The target is an ACT domain-containing protein from Hyphomicrobiales, possibly just one domain of it.

Target sequence: MTNLAQPFVLTLTCDDRAGIVAAVTSQLHVLDTNIVESNQYWDRATNCFFMRIAFTPSGETSADRIERGLAPVLGQFEMQGRLIDCRKVTS

Starting nanobody, numbered sequentially along the chain: QVQLQESGGGLVQPGGSLRLSCAASGSDDPFAVMGWYRQPPGKQREWVATININGIAGYADSVKGRFAISRDNAKNTVYLQMNDLKPEDTAVYYCNALSRRIDSWGQGTQVTVSS

Predicted structure:
């Protein structure tokens, strides 16, 4: 079953720091998105943080607009990020 | 209709400082994100600094420690304090403001760092 008609997938990596998840999810909220799936992993041995978030926008938008909206948070935490636009027609 | 008014650009010597301002009109609500991008001569536009409504700010590596972004939500205005300017900072600087369905750009202000 695929009820994700227009998902974006964001993957992030950085050194772990307090507040990453809260900052990322709060920023997605102000960009008017709905989080569908969120997975986080913290490797204590390497202090590496990984996060994958699937979300859908409430209205028409672009990957560029979402990236610009996330830039303050990605920059604050010095994240490497990749945004994938999964809004492909499946019929 | 949202409009962005930029100011503060100009010519400065290496090591100098400039402060850019960008005031937004036509929206009663604060923008989710405001920020500065720049287009150096002959290059693509690149991210400089952005700040969200809660004051979380991010910077490109090339400007960290030299530039400071701030915003005044009551005035719908974003500022960029640029210190220790280098010739590589020469570009047209653009203001951007985002909210739910608004994505507005200023006309750009020229910053030139030259002896």
């Amino acid at each position: 079953m695929t009820n994700l008609a227009q998902p974006f997938v964001l993957t992030l990596t950085c050194d772990d720091r307090a507040g990453i998840v809260a900052a990322v999810t709060s920023q997605l909220h102000v960009l008017d998105t709905n989080i569908v799936e969120s997975n986080q992993y913290w490797d204590r041995a390497t202090n590496c943080f990984f996060m994958r978030i699937a979300f859908t926008p409430s209205g028409e938008t672009s990957a560029d607009r979402i990236e610009r909206g996330l830039a303050p948070v990605l920059g604050q935490f010095e994240m490497q990020g990749r945004l994938i636009d999964c809004r492909k027609v499946t019929s | 209709q949202v409009q962005l008014q930029e100011s503060g650009g100009g010519l400065v010597q290496p090591g100098g400082s400039l402060r850019l301002s960008c005031a937004a009109s036509g929206s009663d609500d604060p923008f989710a994100v405001m920020g500065w991008y720049r287009q150096p001569p002959g290059k693509q536009r690149e991210w400089v600094a952005t700040i969200n409504i809660n004051g979380i700010a991010g910077y490109a590596d090339s400007v960290k420690g030299r530039f400071a972004i701030s915003r005044d939500n009551a005035k719908n205005t974003v500022y960029l304090q640029m210190n220790d300017l280098k010739p590589e900072d020469t570009a047209v600087y653009y203001c951007n403001a985002l909210s739910r369905r608004i994505d507005s750009w200023g006309q750009g202000t020229q910053v030139t760092v030259s002896s």

Every structure and binding effect described here is a computational prediction, not a measurement.

What does I102R do in the binder's CDR3, where the isoleucine only grazes target R65? Predicted binding is weaker than for the starting sequence. The model cannot place the variant with confidence, so its contacts are unknown, but a third consecutive arginine in the loop may add too much positive charge near R65.

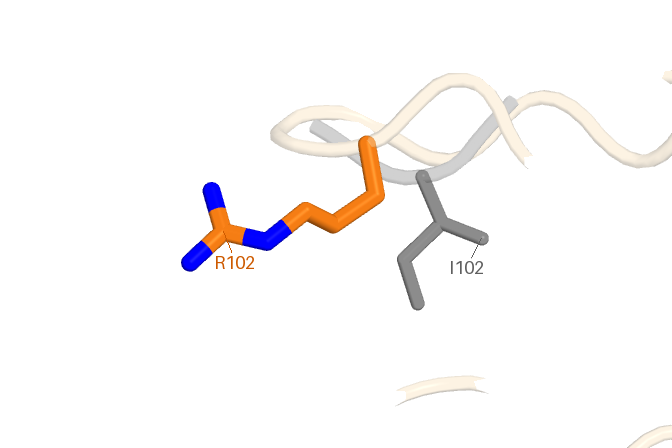
I102R, with no target residue near enough to draw; close-ups show the old side chain in gray, the new one in orange and target residues in blue. In every panel, a dashed line is a polar contact in that particular model; only those that persist from model to model count as bonds in the text.

In CDR2, binder T50 rests against target P72, so how does T50Q fare? It is inferior by the score, and no reliable pose emerges. A longer polar side chain may be hard to fit where a compact one meets the proline ring.

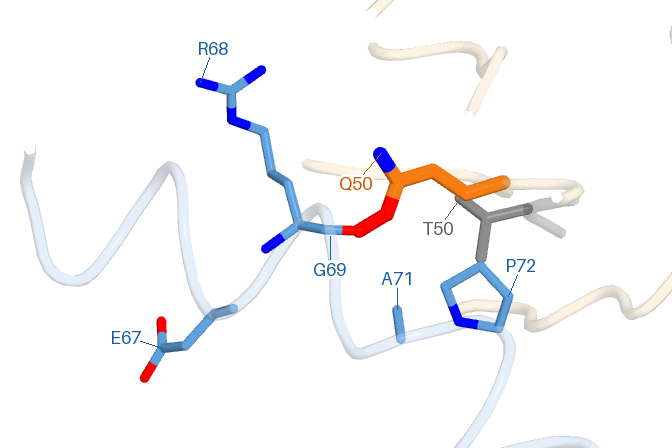
T50Q, with target E67, R68, G69, A71 and P72.

What follows from R101H, at a CDR3 position that lightly brushes target G59, E60 and R65? The variant is predicted to bind more tightly and becomes the parent sequence, on which further trials build. H101 only skims R65, and binder A32 loses its contact with target V30. The contacts do not explain the gain, though less positive charge near R65 could help.

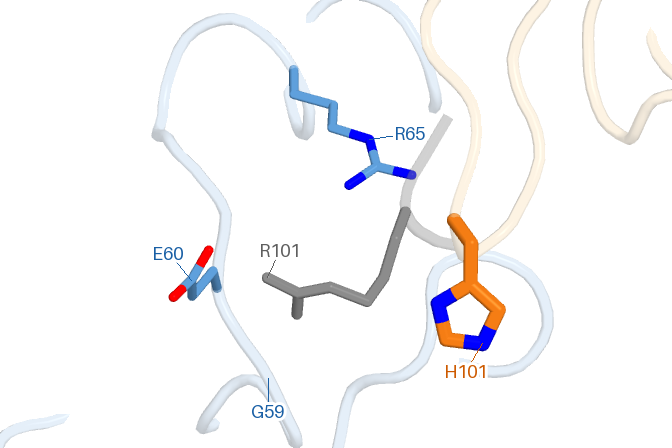
R101H, with target G59, E60 and R65.

Binder A57 in CDR2 makes only glancing contact with target P72, G75 and Q76; what is the effect of A57V? The predicted effect is negative. Without a dependable pose the cause is uncertain, but valine branches next to the backbone and may sit awkwardly here.

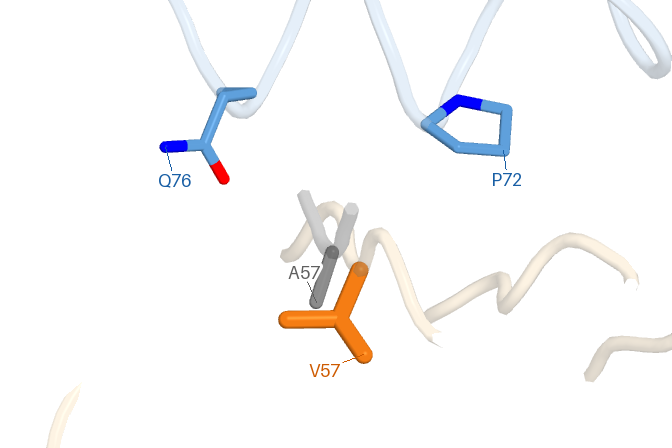
A57V, with target P72 and Q76.

How does L98I compare, given that this CDR3 leucine lies against target R65 and R68? It is predicted to bind more weakly than the parent sequence. Isoleucine keeps both contacts, and binder A32 regains target V30, but binder I56 loses target V73 and the salt bridge from binder K64 to target E78 disappears. The cost may come from a small shift of the whole binder.

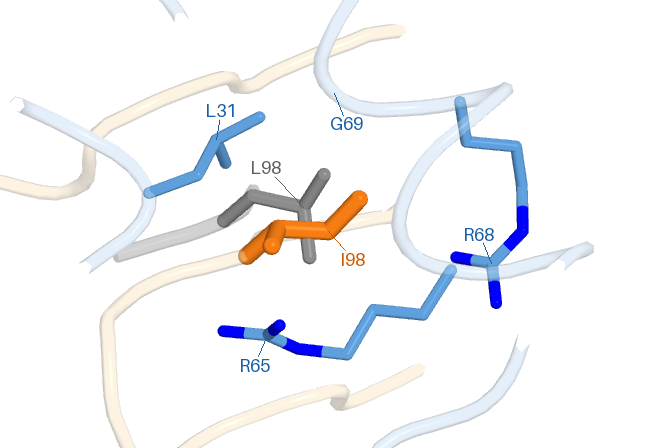
L98I, with target L31, R65, R68 and G69.

What happens with V33I in CDR1, where the binder's valine sits on target G69 and P72? The variant is far less likely to bind, by the model, and has no trustworthy pose. Glycine lets a partner come very close to the target helix, so there may be no room for even one more carbon.

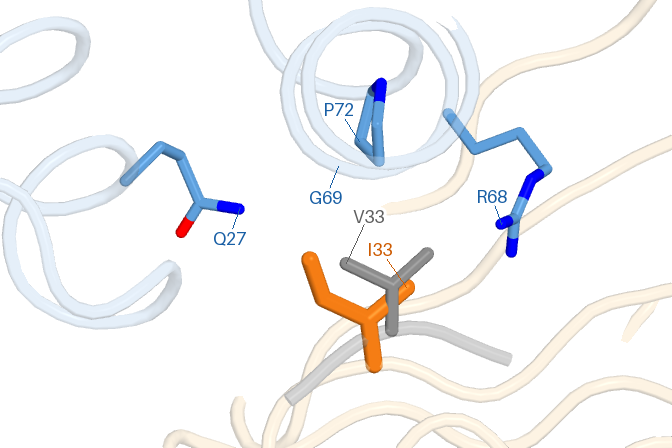
V33I, with target Q27, R68, G69 and P72.

Binder N52 in CDR2 hydrogen-bonds to target Q27 and leans on P72, so what does N52M bring? Predicted binding is much weaker, and the model settles on no clear arrangement. Methionine cannot reproduce the amide's hydrogen bond, and its extra length may also crowd the site.

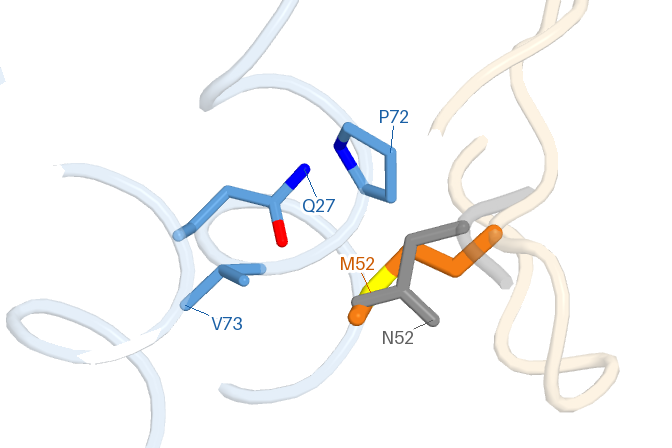
N52M, with target Q27, P72 and V73.

What about R100Y, which replaces a CDR3 arginine that lies against target D32, forms a salt bridge with it and hydrogen-bonds through its backbone to target R65? This variant is greatly inferior by the score, and its placement is uncertain. The substitution removes a charge and adds a broad ring, and this trial alone cannot separate the two effects.

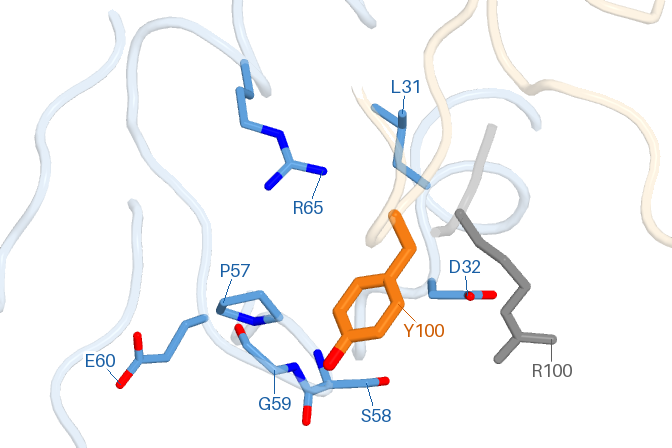
R100Y, with target L31, D32, P57, S58, G59, E60 and R65.

Binder I56 in CDR2 nestles against target V73 and Q76; how does I56S perform? The predicted effect is negative. Serine touches target P72 and Q76 and hydrogen-bonds to the latter, but no longer reaches V73. Binder N52 also loses its bond to target Q27, and binder K64 its salt bridge to target E78. The new hydrogen bond apparently cannot make up for these losses.

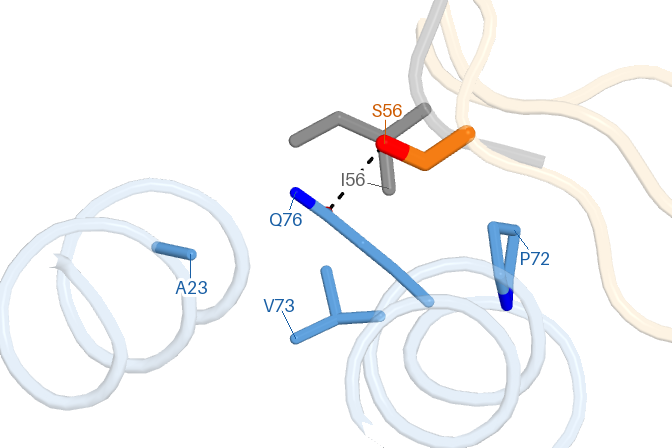
I56S, with target A23, P72, V73 and Q76.

What does A57G do to the binder alanine that lies just within reach of target P72, G75 and Q76? The variant is predicted to bind much more weakly, and no convincing pose is found. With so little direct contact to lose, a plausible cause is that glycine loosens the backbone of this part of CDR2.

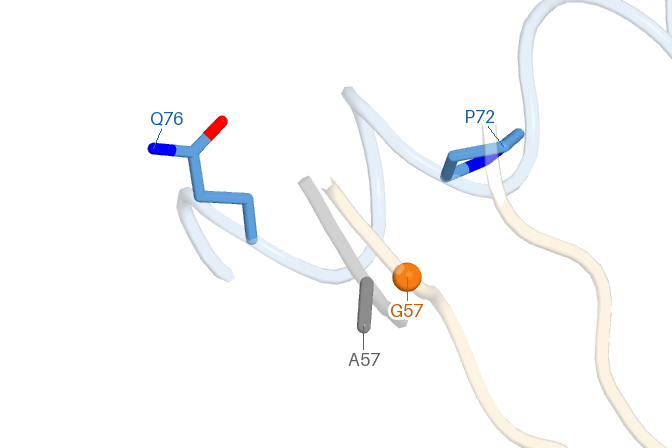
A57G, with target P72 and Q76.

How does I56M change things at the binder position that meets target V73 and Q76? Predicted binding is much stronger, and this becomes the parent sequence. Methionine lies against target A23, Q76 and F77, while binder A57 gains a backbone-to-backbone hydrogen bond with Q76. The long, flexible side chain seems to reach a hydrophobic patch that isoleucine and serine miss, outweighing the loss of the salt bridge between binder K64 and target E78.

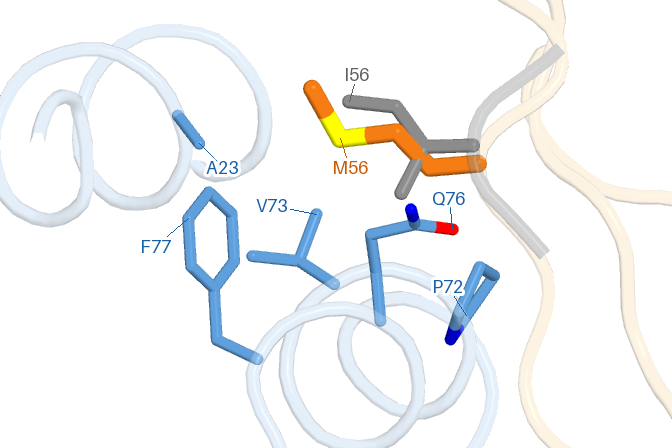
I56M, with target A23, P72, V73, Q76 and F77.

What comes of R100G, given the binder arginine's salt bridge to target D32 and backbone bond to target R65? Predicted binding is essentially unchanged, and the parent sequence stays. Glycine keeps only the backbone bond. The salt bridge therefore looks dispensable, which suggests that tyrosine's earlier problem was its shape.

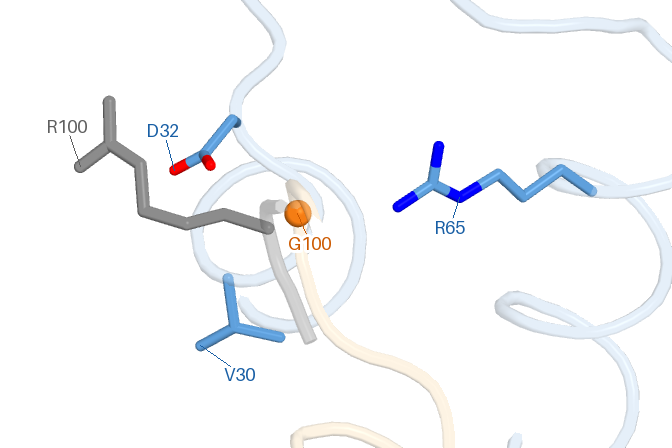
R100G, with target V30, D32 and R65.

Binder L98 now rests on target R68, so what does L98T do? The variant is far inferior by the score. Threonine touches target R65 and hydrogen-bonds to R68, and binder D103 also comes against R65. Despite these additions, a small polar residue probably covers the hydrocarbon stem of R68 less well than leucine does.

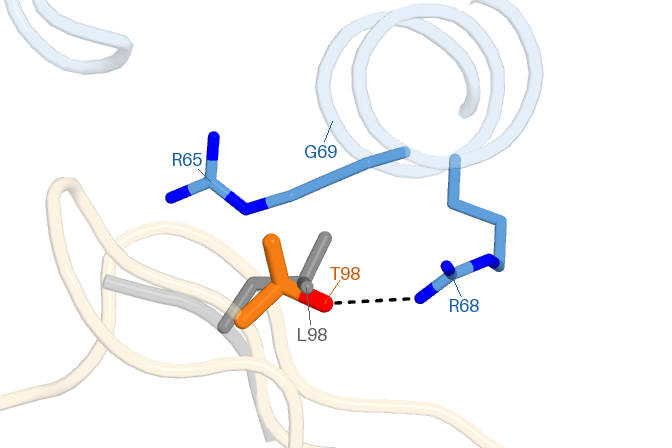
L98T, with target R65, R68 and G69.

What is the result of D103I, at the CDR3 aspartate that forms a salt bridge with target R68? Binding is much less likely, by the model, which offers no reliable pose. Isoleucine cannot pair with the arginine's charge, so this salt bridge, unlike the one to target D32, appears important.

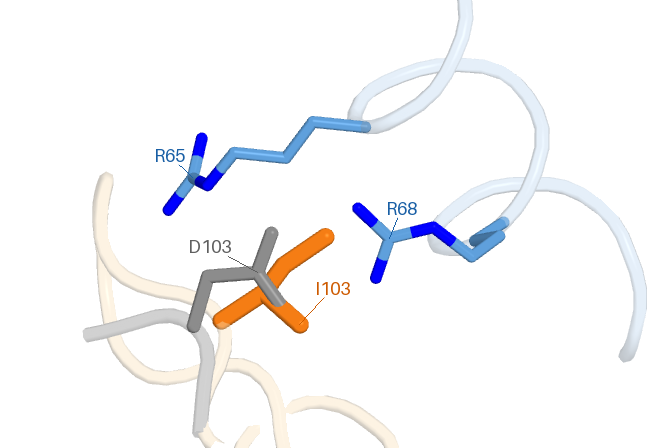
D103I laid onto the earlier design's pose, with target R65 and R68.

How does I102Y fare at the binder position that just grazes target R65? The predicted effect is about neutral, so it is not kept. Tyrosine makes no consistent contact with the target, and binder R100 loses its backbone bond to R65. The position seems to tolerate bulk, which fits the idea that arginine's drawback there was charge.

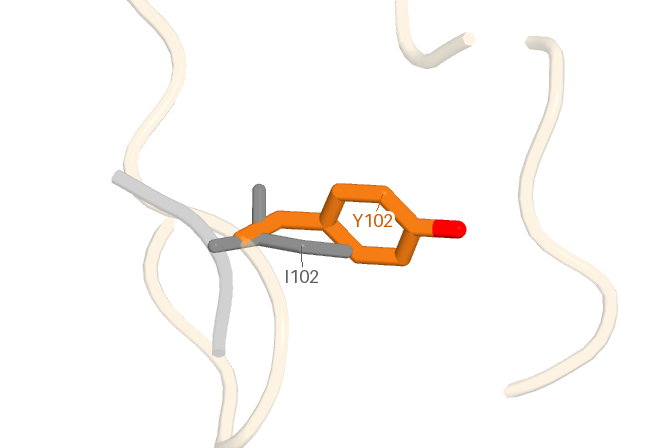
I102Y, with no target residue near enough to draw.

Now that the backbone of binder A57 hydrogen-bonds to target Q76, what does A57L do? It is level with the parent sequence by the score and is not carried forward. The backbone bonding persists, and binder M56 adds contacts with target P72 and V73. This position seems to act mainly through its backbone, which leucine may disturb less than valine or glycine, although those were tried before I56M.

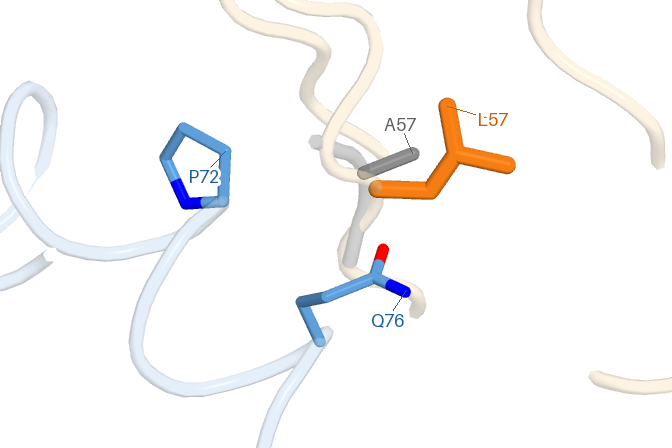
A57L, with target P72 and Q76.

What does L98I do in the current parent sequence, where the binder's leucine contacts target R68? This time predicted binding hardly changes, and leucine stays. Isoleucine meets both R65 and R68 of the target, and binder D103 also touches R65. The earlier penalty may have faded because M56 now steadies the interface.

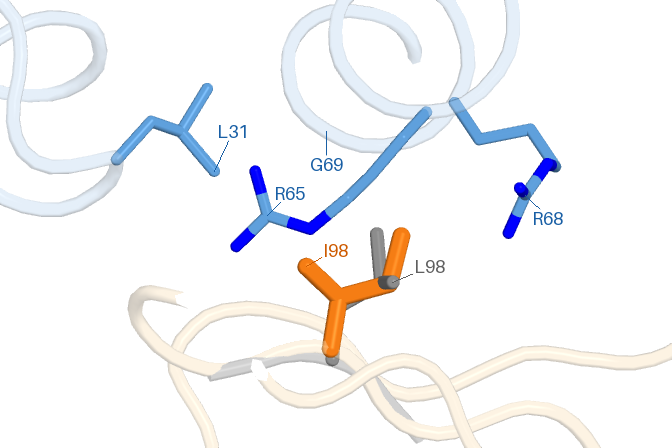
L98I in the M56 background, with target L31, R65, R68 and G69.

How does R100P compare with the binder arginine that pairs with target D32 and bonds through its backbone to target R65? It is predicted to bind more tightly and becomes the parent sequence. Proline keeps the backbone bond and settles against target L31 and D32, although binder W105 loses contact with target R68. The compact ring may stiffen CDR3 in a suitable shape while adding nonpolar contact.

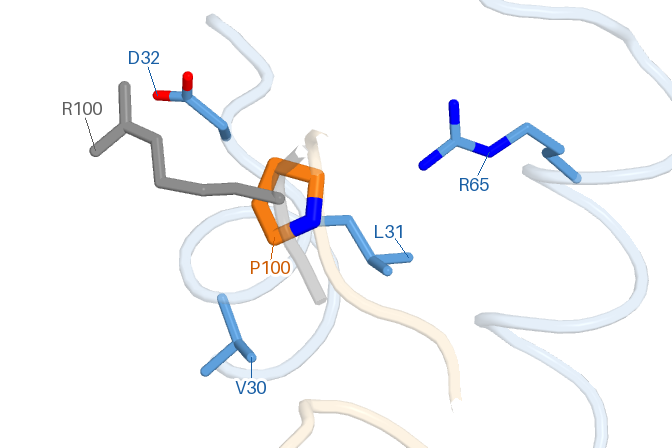
R100P, with target V30, L31, D32 and R65.

With binder P100 touching target L31 and D32 and bonding to target R65, what does P100Y do? Predicted binding is weaker, so proline remains. Tyrosine touches D32 but loses both L31 and the backbone bond. As with R100Y, the aromatic ring seems a poor fit, perhaps pushing the loop away from R65.

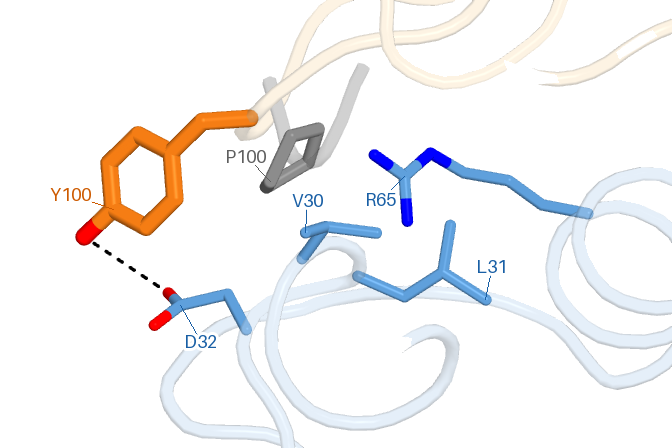
P100Y, with target V30, L31, D32 and R65.

The best design overall carries I56M/R100P/R101H. It is far superior to the starting nanobody by the score, and its interface is modelled with confidence.

Final sequence: QVQLQESGGGLVQPGGSLRLSCAASGSDDPFAVMGWYRQPPGKQREWVATININGMAGYADSVKGRFAISRDNAKNTVYLQMNDLKPEDTAVYYCNALSPHIDSWGQGTQVTVSS

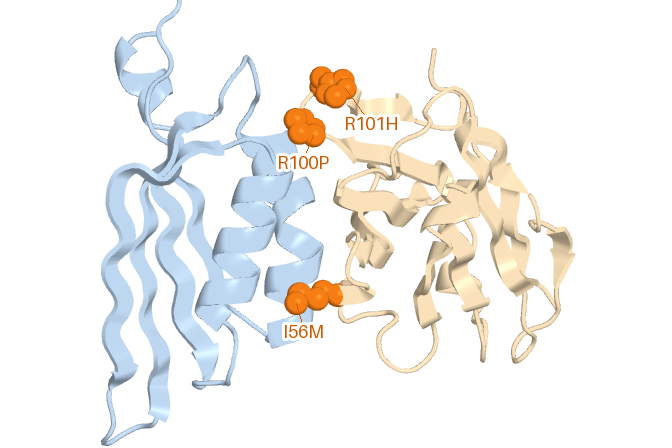
The final complex, with the target in pale blue, the binder in pale orange and the side chains that differ from the start as orange spheres.

The predictions favor a binder that fits closely along the target helix bearing R65, R68, G69, P72 and Q76. Over G69 and P72 they prefer the binder's compact V33 and T50, with N52 supplying a hydrogen bond to target Q27; longer side chains fare worse at all three. Binder position 56 suits a long, flexible, nonpolar residue that reaches target A23 and F77, while alanine or leucine at 57 bonds through its backbone to target Q76.

At target R68, the predictions favor an acidic partner at binder position 103 and a sizeable aliphatic residue at 98, supported by binder Y37 and N96, which were not varied. In the binder's CDR3, proline is preferred at 100, touching target L31 and keeping a backbone bond to R65, and histidine is preferred to arginine at 101. The choices to avoid in the binder are tyrosine at 100, arginine at 102, glycine or valine at 57, and small polar residues at 56 or 98, even when they add a hydrogen bond.